Side-chain changes in a minibinder against a bacterial mRNA interferase

Target, mRNA interferase: MMRRGDIHAVDLDPGRGSEANKRRPAIIVSNDAANATAARLGRGVLTVVPVTSNIDRVYPFQVLLPAAVTGLARDSKAQAEQVRSIAVERVGERLGVVPNAIMLEVADALRLHLGL

Starting binder: MKKIIKKIEEILKELKELLEYGLKEAETPRERRVVKSYRRQSLRLRDIFKELAKEEDSKEPLRRLKKMLKKFYSSVYDFFVQQFILRELREQ

Co-folded model of the target and the binder:
């Protein structure tokens, strides 16, 4: 079941310009009521925050995701500026989970980037 | 391993001082949110460090943490320089 805070492999292609693309990890950030409905129906959308292992520059709207506490293969960061809606059919296997404390940081990063 | 721990402690100390500077210089709610975002992550990495430093077999995880902390410190430093230097230049 796809839950808020889970990290799944997600197909983000095609992308344009500076958009995150390719198949990569992404954090489910949509609420679980919506997630459960999409999973039950096998259609609909989820909202995700893409993840990258390029941590050379971390902006305030990005959140470090250490491999040791997330289950990811590599130390990574969440890119709140790349938040997007995706079709549930694009969601692949679960790769890890974001601890609740870090999900609070992801939420703050989204608020910061979105001006909320 | 003792050398890695000492280096991480130095980076964390410098990061703490940088974040304290940022909190003093922040003038708007948005600026404060930026500094607090970095500060929260810094404290979390410090807590991870403290747990790793207790473990007997943690040399490789500590080496990775050191690398991550160096990149994180550089990110915070560069952002604060641009944020506060640019503010002063616009006021000229």
């Amino acid at each position: 079941m796809m839950r808020r805070g889970d990290i799944h492999a997600v197909d983000l292609d095609p992308g344009r310009g500076s958009e995150a693309n390719k198949r990569r990890p992404a954090i489910i950030v949509s609420n679980d009521a919506a997630n459960a409905t999409a999973a039950r129906l096998g259609r609909g959308v989820l909202t995700v925050v893409p993840v990258t292992s390029n941590i050379d520059r971390v902006y305030p709207f990005q959140v470090l995701l250490p491999a040791a506490v997330t289950g990811l293969a590599r130390d990574s960061k969440a890119q709140a500026e790349q938040v997007r809606s995706i079709a549930v059919e694009r969601v692949g296997e679960r790769l890890g989970v974001v601890p609740n404390a870090i999900m609070l940081e992801v939420a703050d990063a989204l608020r910061l980037h979105l001006g909320l | 391993m003792k050398k890695i721990i000492k280096k991480i402690e130095e980076i964390l100390k410098e990061l703490k001082e940088l974040l304290e500077y940022g909190l003093k210089e922040a003038e708007t709610p948005r600026e404060r949110r930026v500094v607090k975002s970095y500060r929260r992550q810094s404290l979390r990495l410090r807590d991870i460090f403290k747990e790793l430093a207790k473990e007997e077999d943690s040399k490789e995880p500590l080496r990775r943490l050191k690398k991550m902390l160096k990149k994180f410190y550089s990110s915070v430093y560069d952002f604060f320089v641009q944020q506060f230097i640019l503010r002063e230049l616009r006021e000229q």

All structures here were computed, and every gain, loss or tie is likewise an estimate rather than a measurement.

The first candidate carried Q82E, and its predicted engagement of the target intensified. On the binder's third helix, Gln82 had made no lasting contact. Glu82 formed a salt bridge with the target's Arg57, which the binder's Asp78 gave up. Glutamate at 82 may have been better placed to meet that positive charge. This candidate became the template.

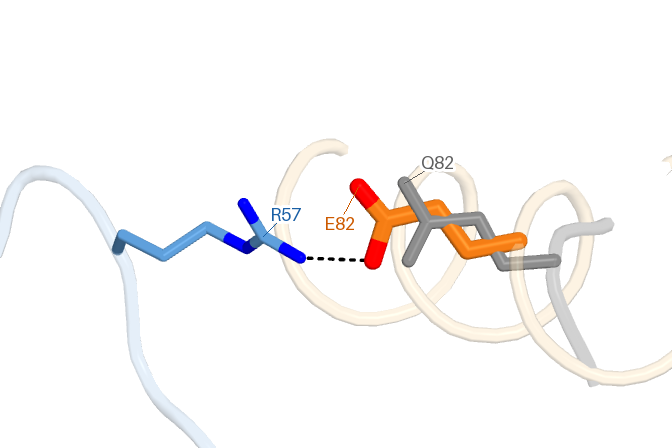
Q82E beside target Arg57, with the old side chain gray, the new one orange and target residues blue, as in all close-ups. Dashes in these pictures mark polar contacts in a single prediction; a bond that most other predictions lack is treated as absent in the text.

Under R44K+F72Y+E82L, modelled binding was worse. On the binder's second helix, Lys44 kept a salt bridge to target Glu105 but lost arginine's contact with Ile102 and its hydrogen bond to the Leu64 backbone. Tyr72 met target Val58 and Leu64 as phenylalanine had, while uncharged Leu82 only grazed Arg57. Losing that salt bridge was one plausible cost, though no change was isolated.

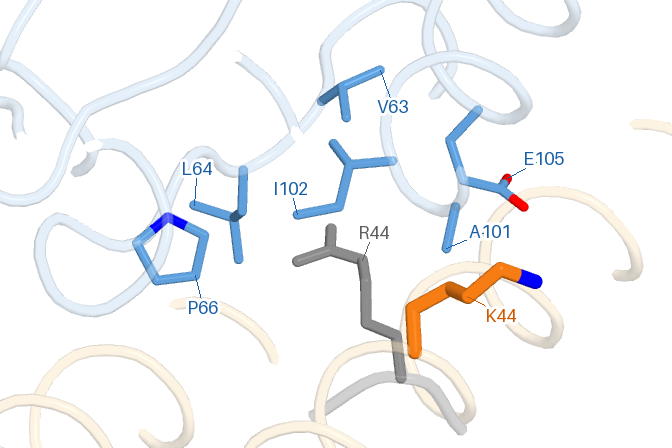
R44K with target Leu64, Ala101, Ile102 and Glu105.

Versus the template, the S37R variant was predicted to be a much weaker binder. Arg37, on the second helix, kept serine's hydrogen bond to the target's Pro60 backbone and added salt bridges to Glu105 and Asp108. However, the binder's Arg33, Val34 and Tyr38 lost contacts with target Leu116, Leu112 and Tyr59, respectively. The long side chain probably unsettled its neighbours.

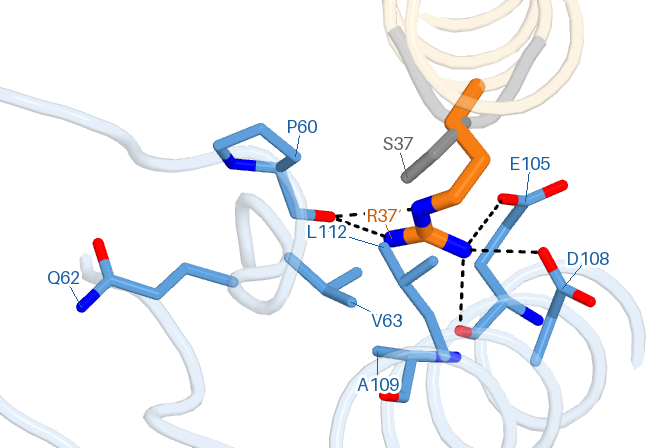
S37R with target Pro60, Glu105, Asp108 and Leu112.

Tried M68E; binding dropped sharply, per model, and the complex could not be placed reliably. Met68, on the third helix, had rested against the target's Leu64, Pro66 and Asp75. A negative charge was probably unwelcome between nonpolar residues and another acid.

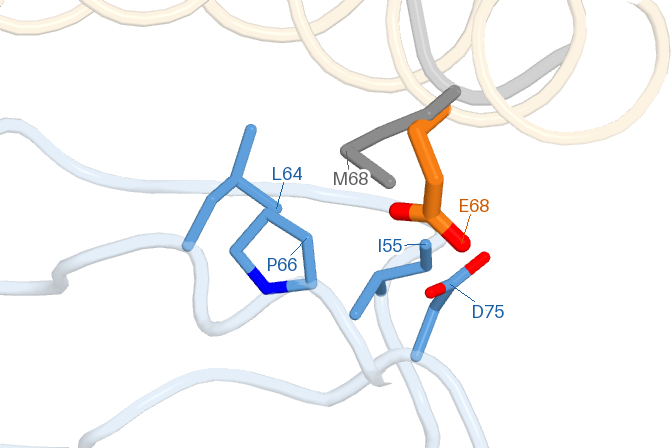
M68E laid onto the template's pose, with target Ile55, Leu64, Pro66 and Asp75.

Predicted engagement by the Q41W variant waned severely, leaving no dependable binding arrangement. The binder's Gln41 had touched Val63 on a target strand and hydrogen-bonded to the backbone on either side, at Gln62 and Leu64. A bulky indole presumably could not reproduce the fit of that slim amide, which both donates and accepts hydrogen bonds.

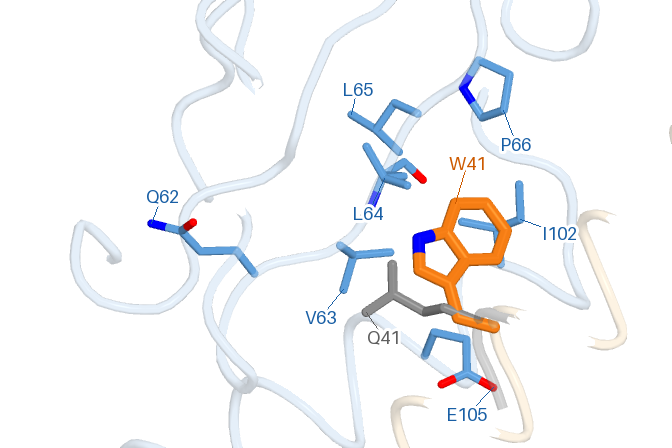
Q41W with target Gln62, Val63 and Leu64.

Under Q41L+L45K+M68H, computed binding was far worse, and the binder's position was uncertain. Leu41 lacked the amide that had bonded to the target strand. Lys45 put a charge where leucine had brushed target Leu64 and Pro66, and His68 brought a polar ring to the same patch. Any of these could have contributed.

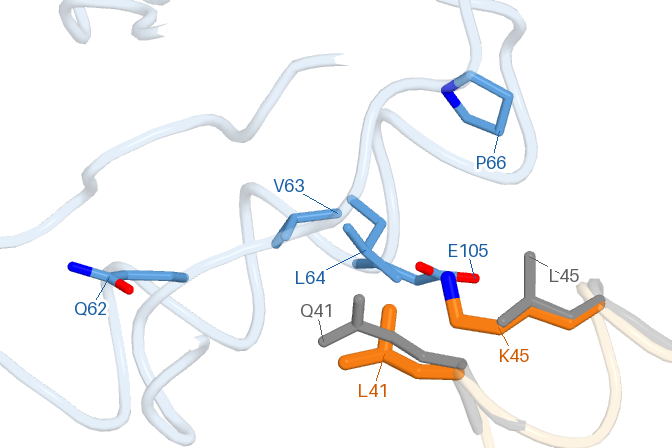
Q41L and L45K laid onto the template's pose, with target Gln62, Val63, Leu64 and Pro66.

Against the template, the R33Y+R40Y+F72L variant was expected to be the weaker binder. Tyr33 stayed against target Leu112 but traded a hydrogen bond to the Leu116 backbone for bonds to Asp108. Tyr40 still touched target Glu105 but could not keep arginine's salt bridge to Asp108. Leu72 reached target Leu64 and no longer Val58. Both charge pairing and nonpolar contact had thinned.

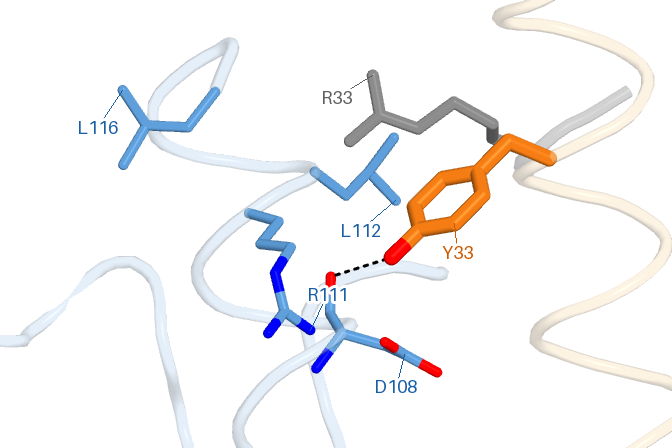
R33Y with target Asp108, Arg111, Leu112 and Leu116.

Tried F72L alone; binding dropped, per model. This third-helix position again kept target Leu64 and lost Val58, and a new contact between binder Lys71 and target Asp56 did not compensate. The larger aromatic ring seemed to cover this nonpolar surface better. F72L could therefore have explained at least part of the preceding loss.

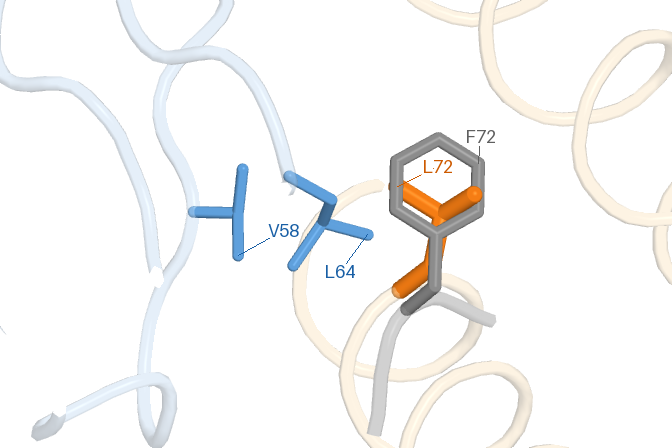
F72L with target Val58 and Leu64.

Modelled engagement by the Y38L+Q41M+M68F variant waned greatly, with no trustworthy complex. The binder's Tyr38 had lain against target Tyr59 and Pro60 and hydrogen-bonded to the Val58 backbone. Leucine there and methionine at 41 removed the polar groups that had bonded to the target's main chain, while Phe68 replaced a flexible chain with a rigid ring. Their separate effects were unresolved.

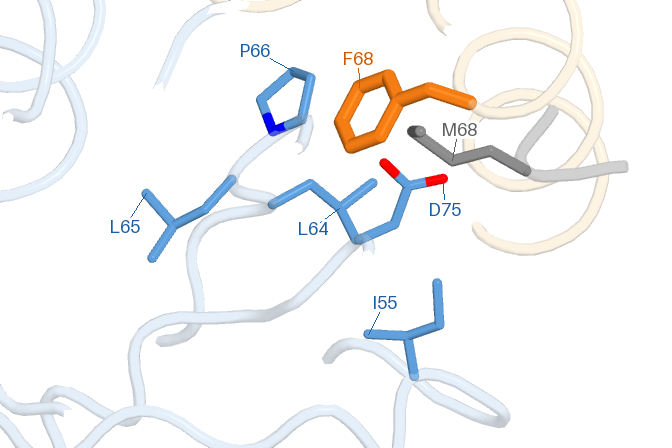
M68F with target Ile55, Leu64, Pro66 and Asp75.

Under S75T, predicted binding was far worse. Thr75, on the binder's third helix, kept serine's hydrogen bond to the target's Val58 backbone but leaned on Arg57 instead of Val58, and binder Phe72 also lost touch with Val58. The extra methyl group may have crowded a close approach to this loop.

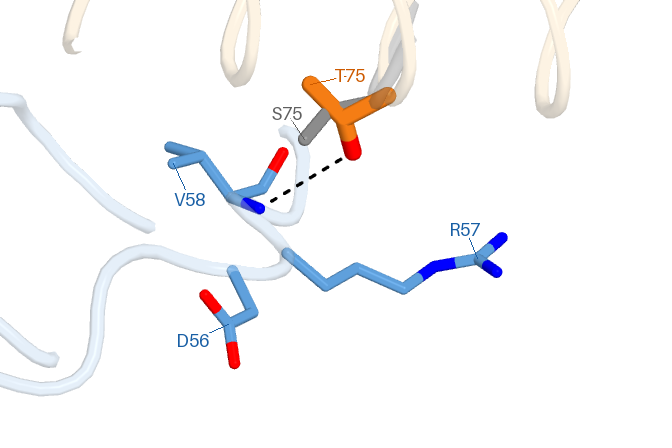
S75T with target Asp56, Arg57 and Val58.

Versus the template, the M68R+S75Q+F79W variant was computed to be much the weaker binder, and its placement was unreliable. All three changes enlarged third-helix side chains: Arg68 at the target's Leu64 and Pro66, Gln75 at Val58, and Trp79 where phenylalanine had met Tyr59 and Pro60. Crowding was a reasonable guess, without any one change being singled out.

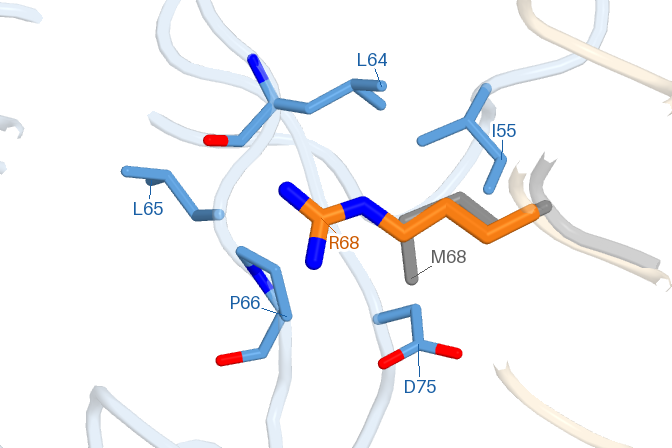
M68R laid onto the template's pose, with target Ile55, Leu64, Pro66 and Asp75.

Tried R44V; binding rose strongly, per model. Val44 kept only the contact with target Ile102, giving up arginine's hydrogen bond to Leu64 and salt bridge to Glu105. The binder's Arg40 now paired with Glu105 as well as Asp108, although that pairing had also appeared in poorer candidates. A compact nonpolar group may have suited Ile102 better than a long charged one. This candidate became the template.

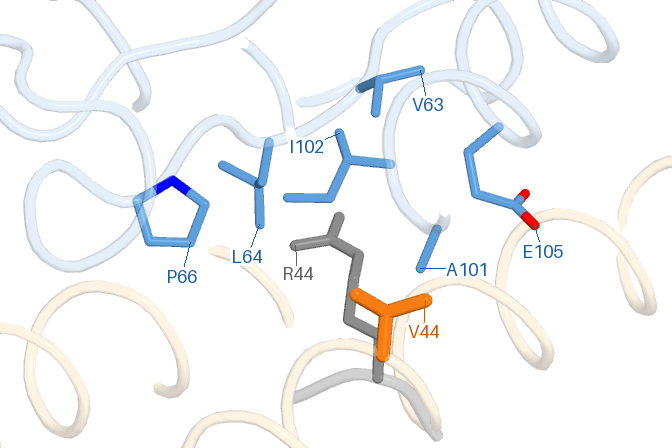
R44V with target Leu64, Ile102 and Glu105.

Predicted engagement by the I48W variant waned steeply. Ile48, on the second helix, had touched the target's Pro66 and Val69, and tryptophan kept both while adding Ala68. The contacts did not explain the loss, though the ring may have been too large to sit comfortably against this loop.

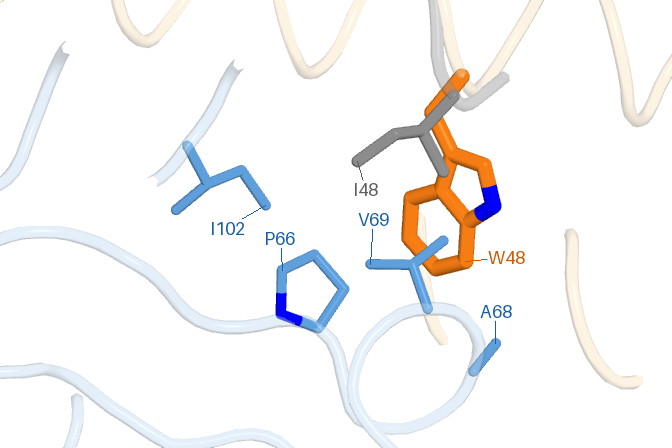
I48W with target Pro66, Ala68 and Val69.

Under S75A, modelled binding was much worse. Ala75 touched target Arg57 and Val58 but had no hydroxyl to bond to the Val58 backbone. Together with the threonine result, this suggested that the position needed both a hydroxyl and very little bulk.

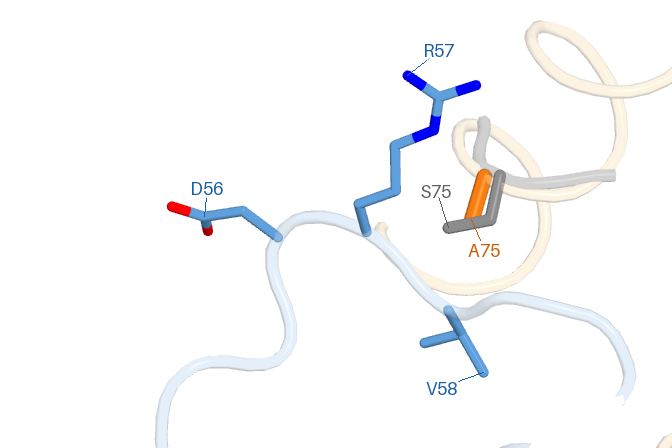
S75A with target Asp56, Arg57 and Val58.

Relative to the template, the R40H+F79Y+E82A variant was predicted to be the weaker binder. His40 hydrogen-bonded to target Glu105 in place of arginine's salt bridges to Glu105 and Asp108. Tyr79 stayed against target Pro60, while Ala82 abandoned Arg57. The binder's Arg33 and Ser37 also lost their links to Leu112 and Pro60, respectively. The missing charge pairs were likely, though unproven, causes.

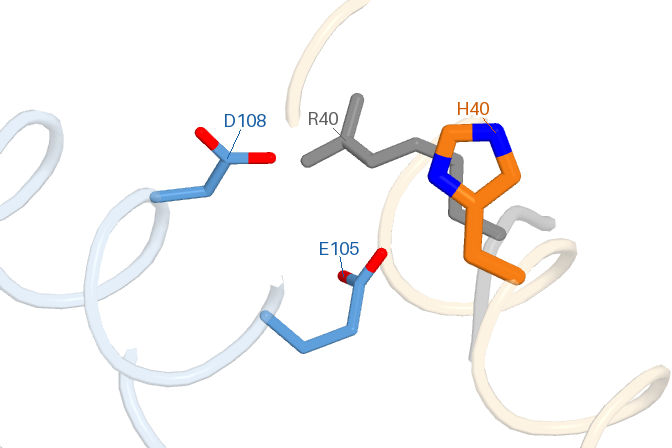
R40H with target Glu105 and Asp108.

Tried I4V+V34S+P61K; binding rose, per model. Position 4, on the binder's first helix, stayed out of steady contact. Ser34 kept valine's contact with target Pro60 but lost Leu112, and binder Ser37 settled against Pro60. Lys61 only skimmed target Ala68, though replacing a proline might have steadied the third helix. The contacts offered no clear explanation, and all three changes entered the template together.

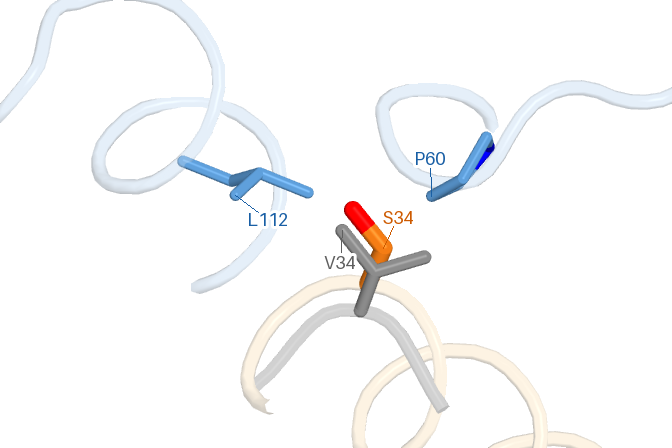
V34S with target Pro60 and Leu112.

Predicted engagement by the M68S variant persisted about unchanged, so the template kept methionine. Ser68 retained target Leu64 and Asp75 but lost Ile55 and Pro66. Binder Leu45 gained contact with Leu64, while Val44 lost Ile102. Methionine's full reach appeared dispensable here, suggesting that glutamate had suffered from its charge more than from lost packing.

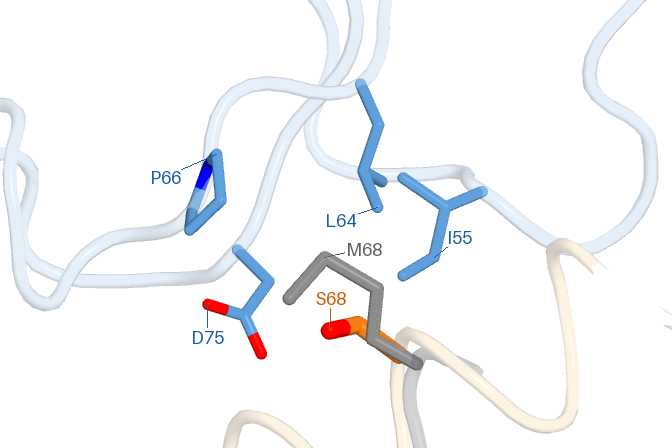
M68S with target Ile55, Leu64, Pro66 and Asp75.

Under M68I+F79M+E82L, computed binding was worse. Ile68 kept methionine's target contacts except Ile55, and Met79 still met target Pro60, now without an aromatic ring. Leu82 lost the salt bridge to target Arg57, which binder Asp78 resumed. Every candidate that removed Glu82 had fared worse, but always with other changes alongside.

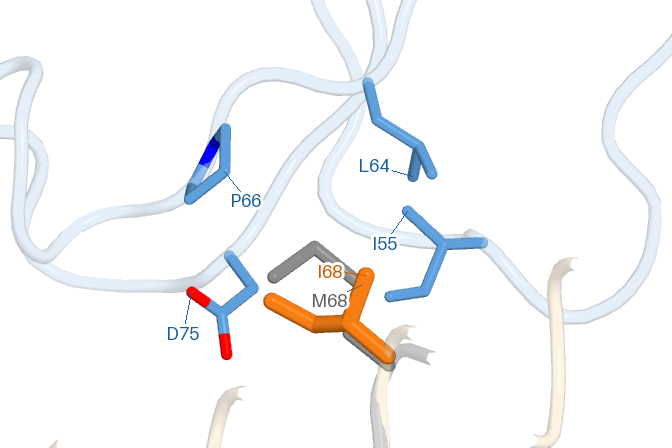
M68I with target Ile55, Leu64, Pro66 and Asp75.

The best design combined Q82E, R44V and I4V+V34S+P61K. It had a confidently modelled interface and was predicted to bind far better than the start.

Final binder: MKKVIKKIEEILKELKELLEYGLKEAETPRERRSVKSYRRQSLVLRDIFKELAKEEDSKEKLRRLKKMLKKFYSSVYDFFVEQFILRELREQ

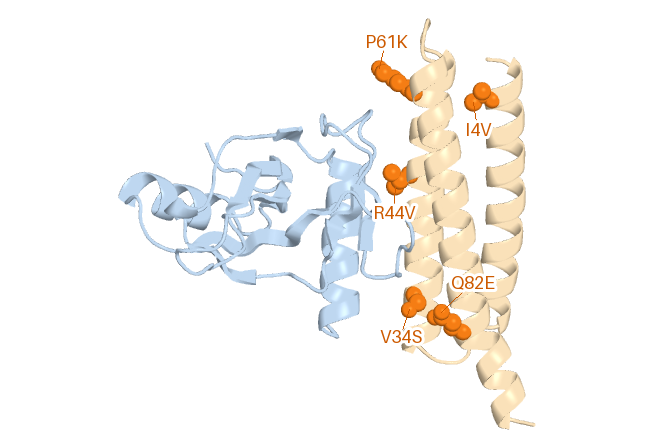
The final complex, with the target pale blue, the binder pale orange and side chains that differ from the start as orange spheres.

The predictions favored a binder whose second and third helices met the target's exposed backbone with closely fitting polar groups: Gln41 at Gln62 and Leu64, Ser75 and Tyr38 at Val58, and Ser37 at Pro60. They favored modest nonpolar side chains at binder positions 44 and 48, facing target Ile102 and Val69, and phenylalanine at 72 against Leu64. Binder Phe79 on Pro60 and Arg33 at Leu112 and Leu116 also remained, though neither was changed alone. The preferred charges were Glu82 opposite target Arg57 and, less certainly, Arg40 opposite Glu105 and Asp108.

Binder position 68 accepted methionine or serine, but the predictions argued against an acid there, against bulk at 37, 41 and 48, and against either enlarging Ser75 or removing its hydroxyl. Extra contacts and salt bridges were no guarantee of a predicted gain, and the largest improvement came from shortening an arginine to valine.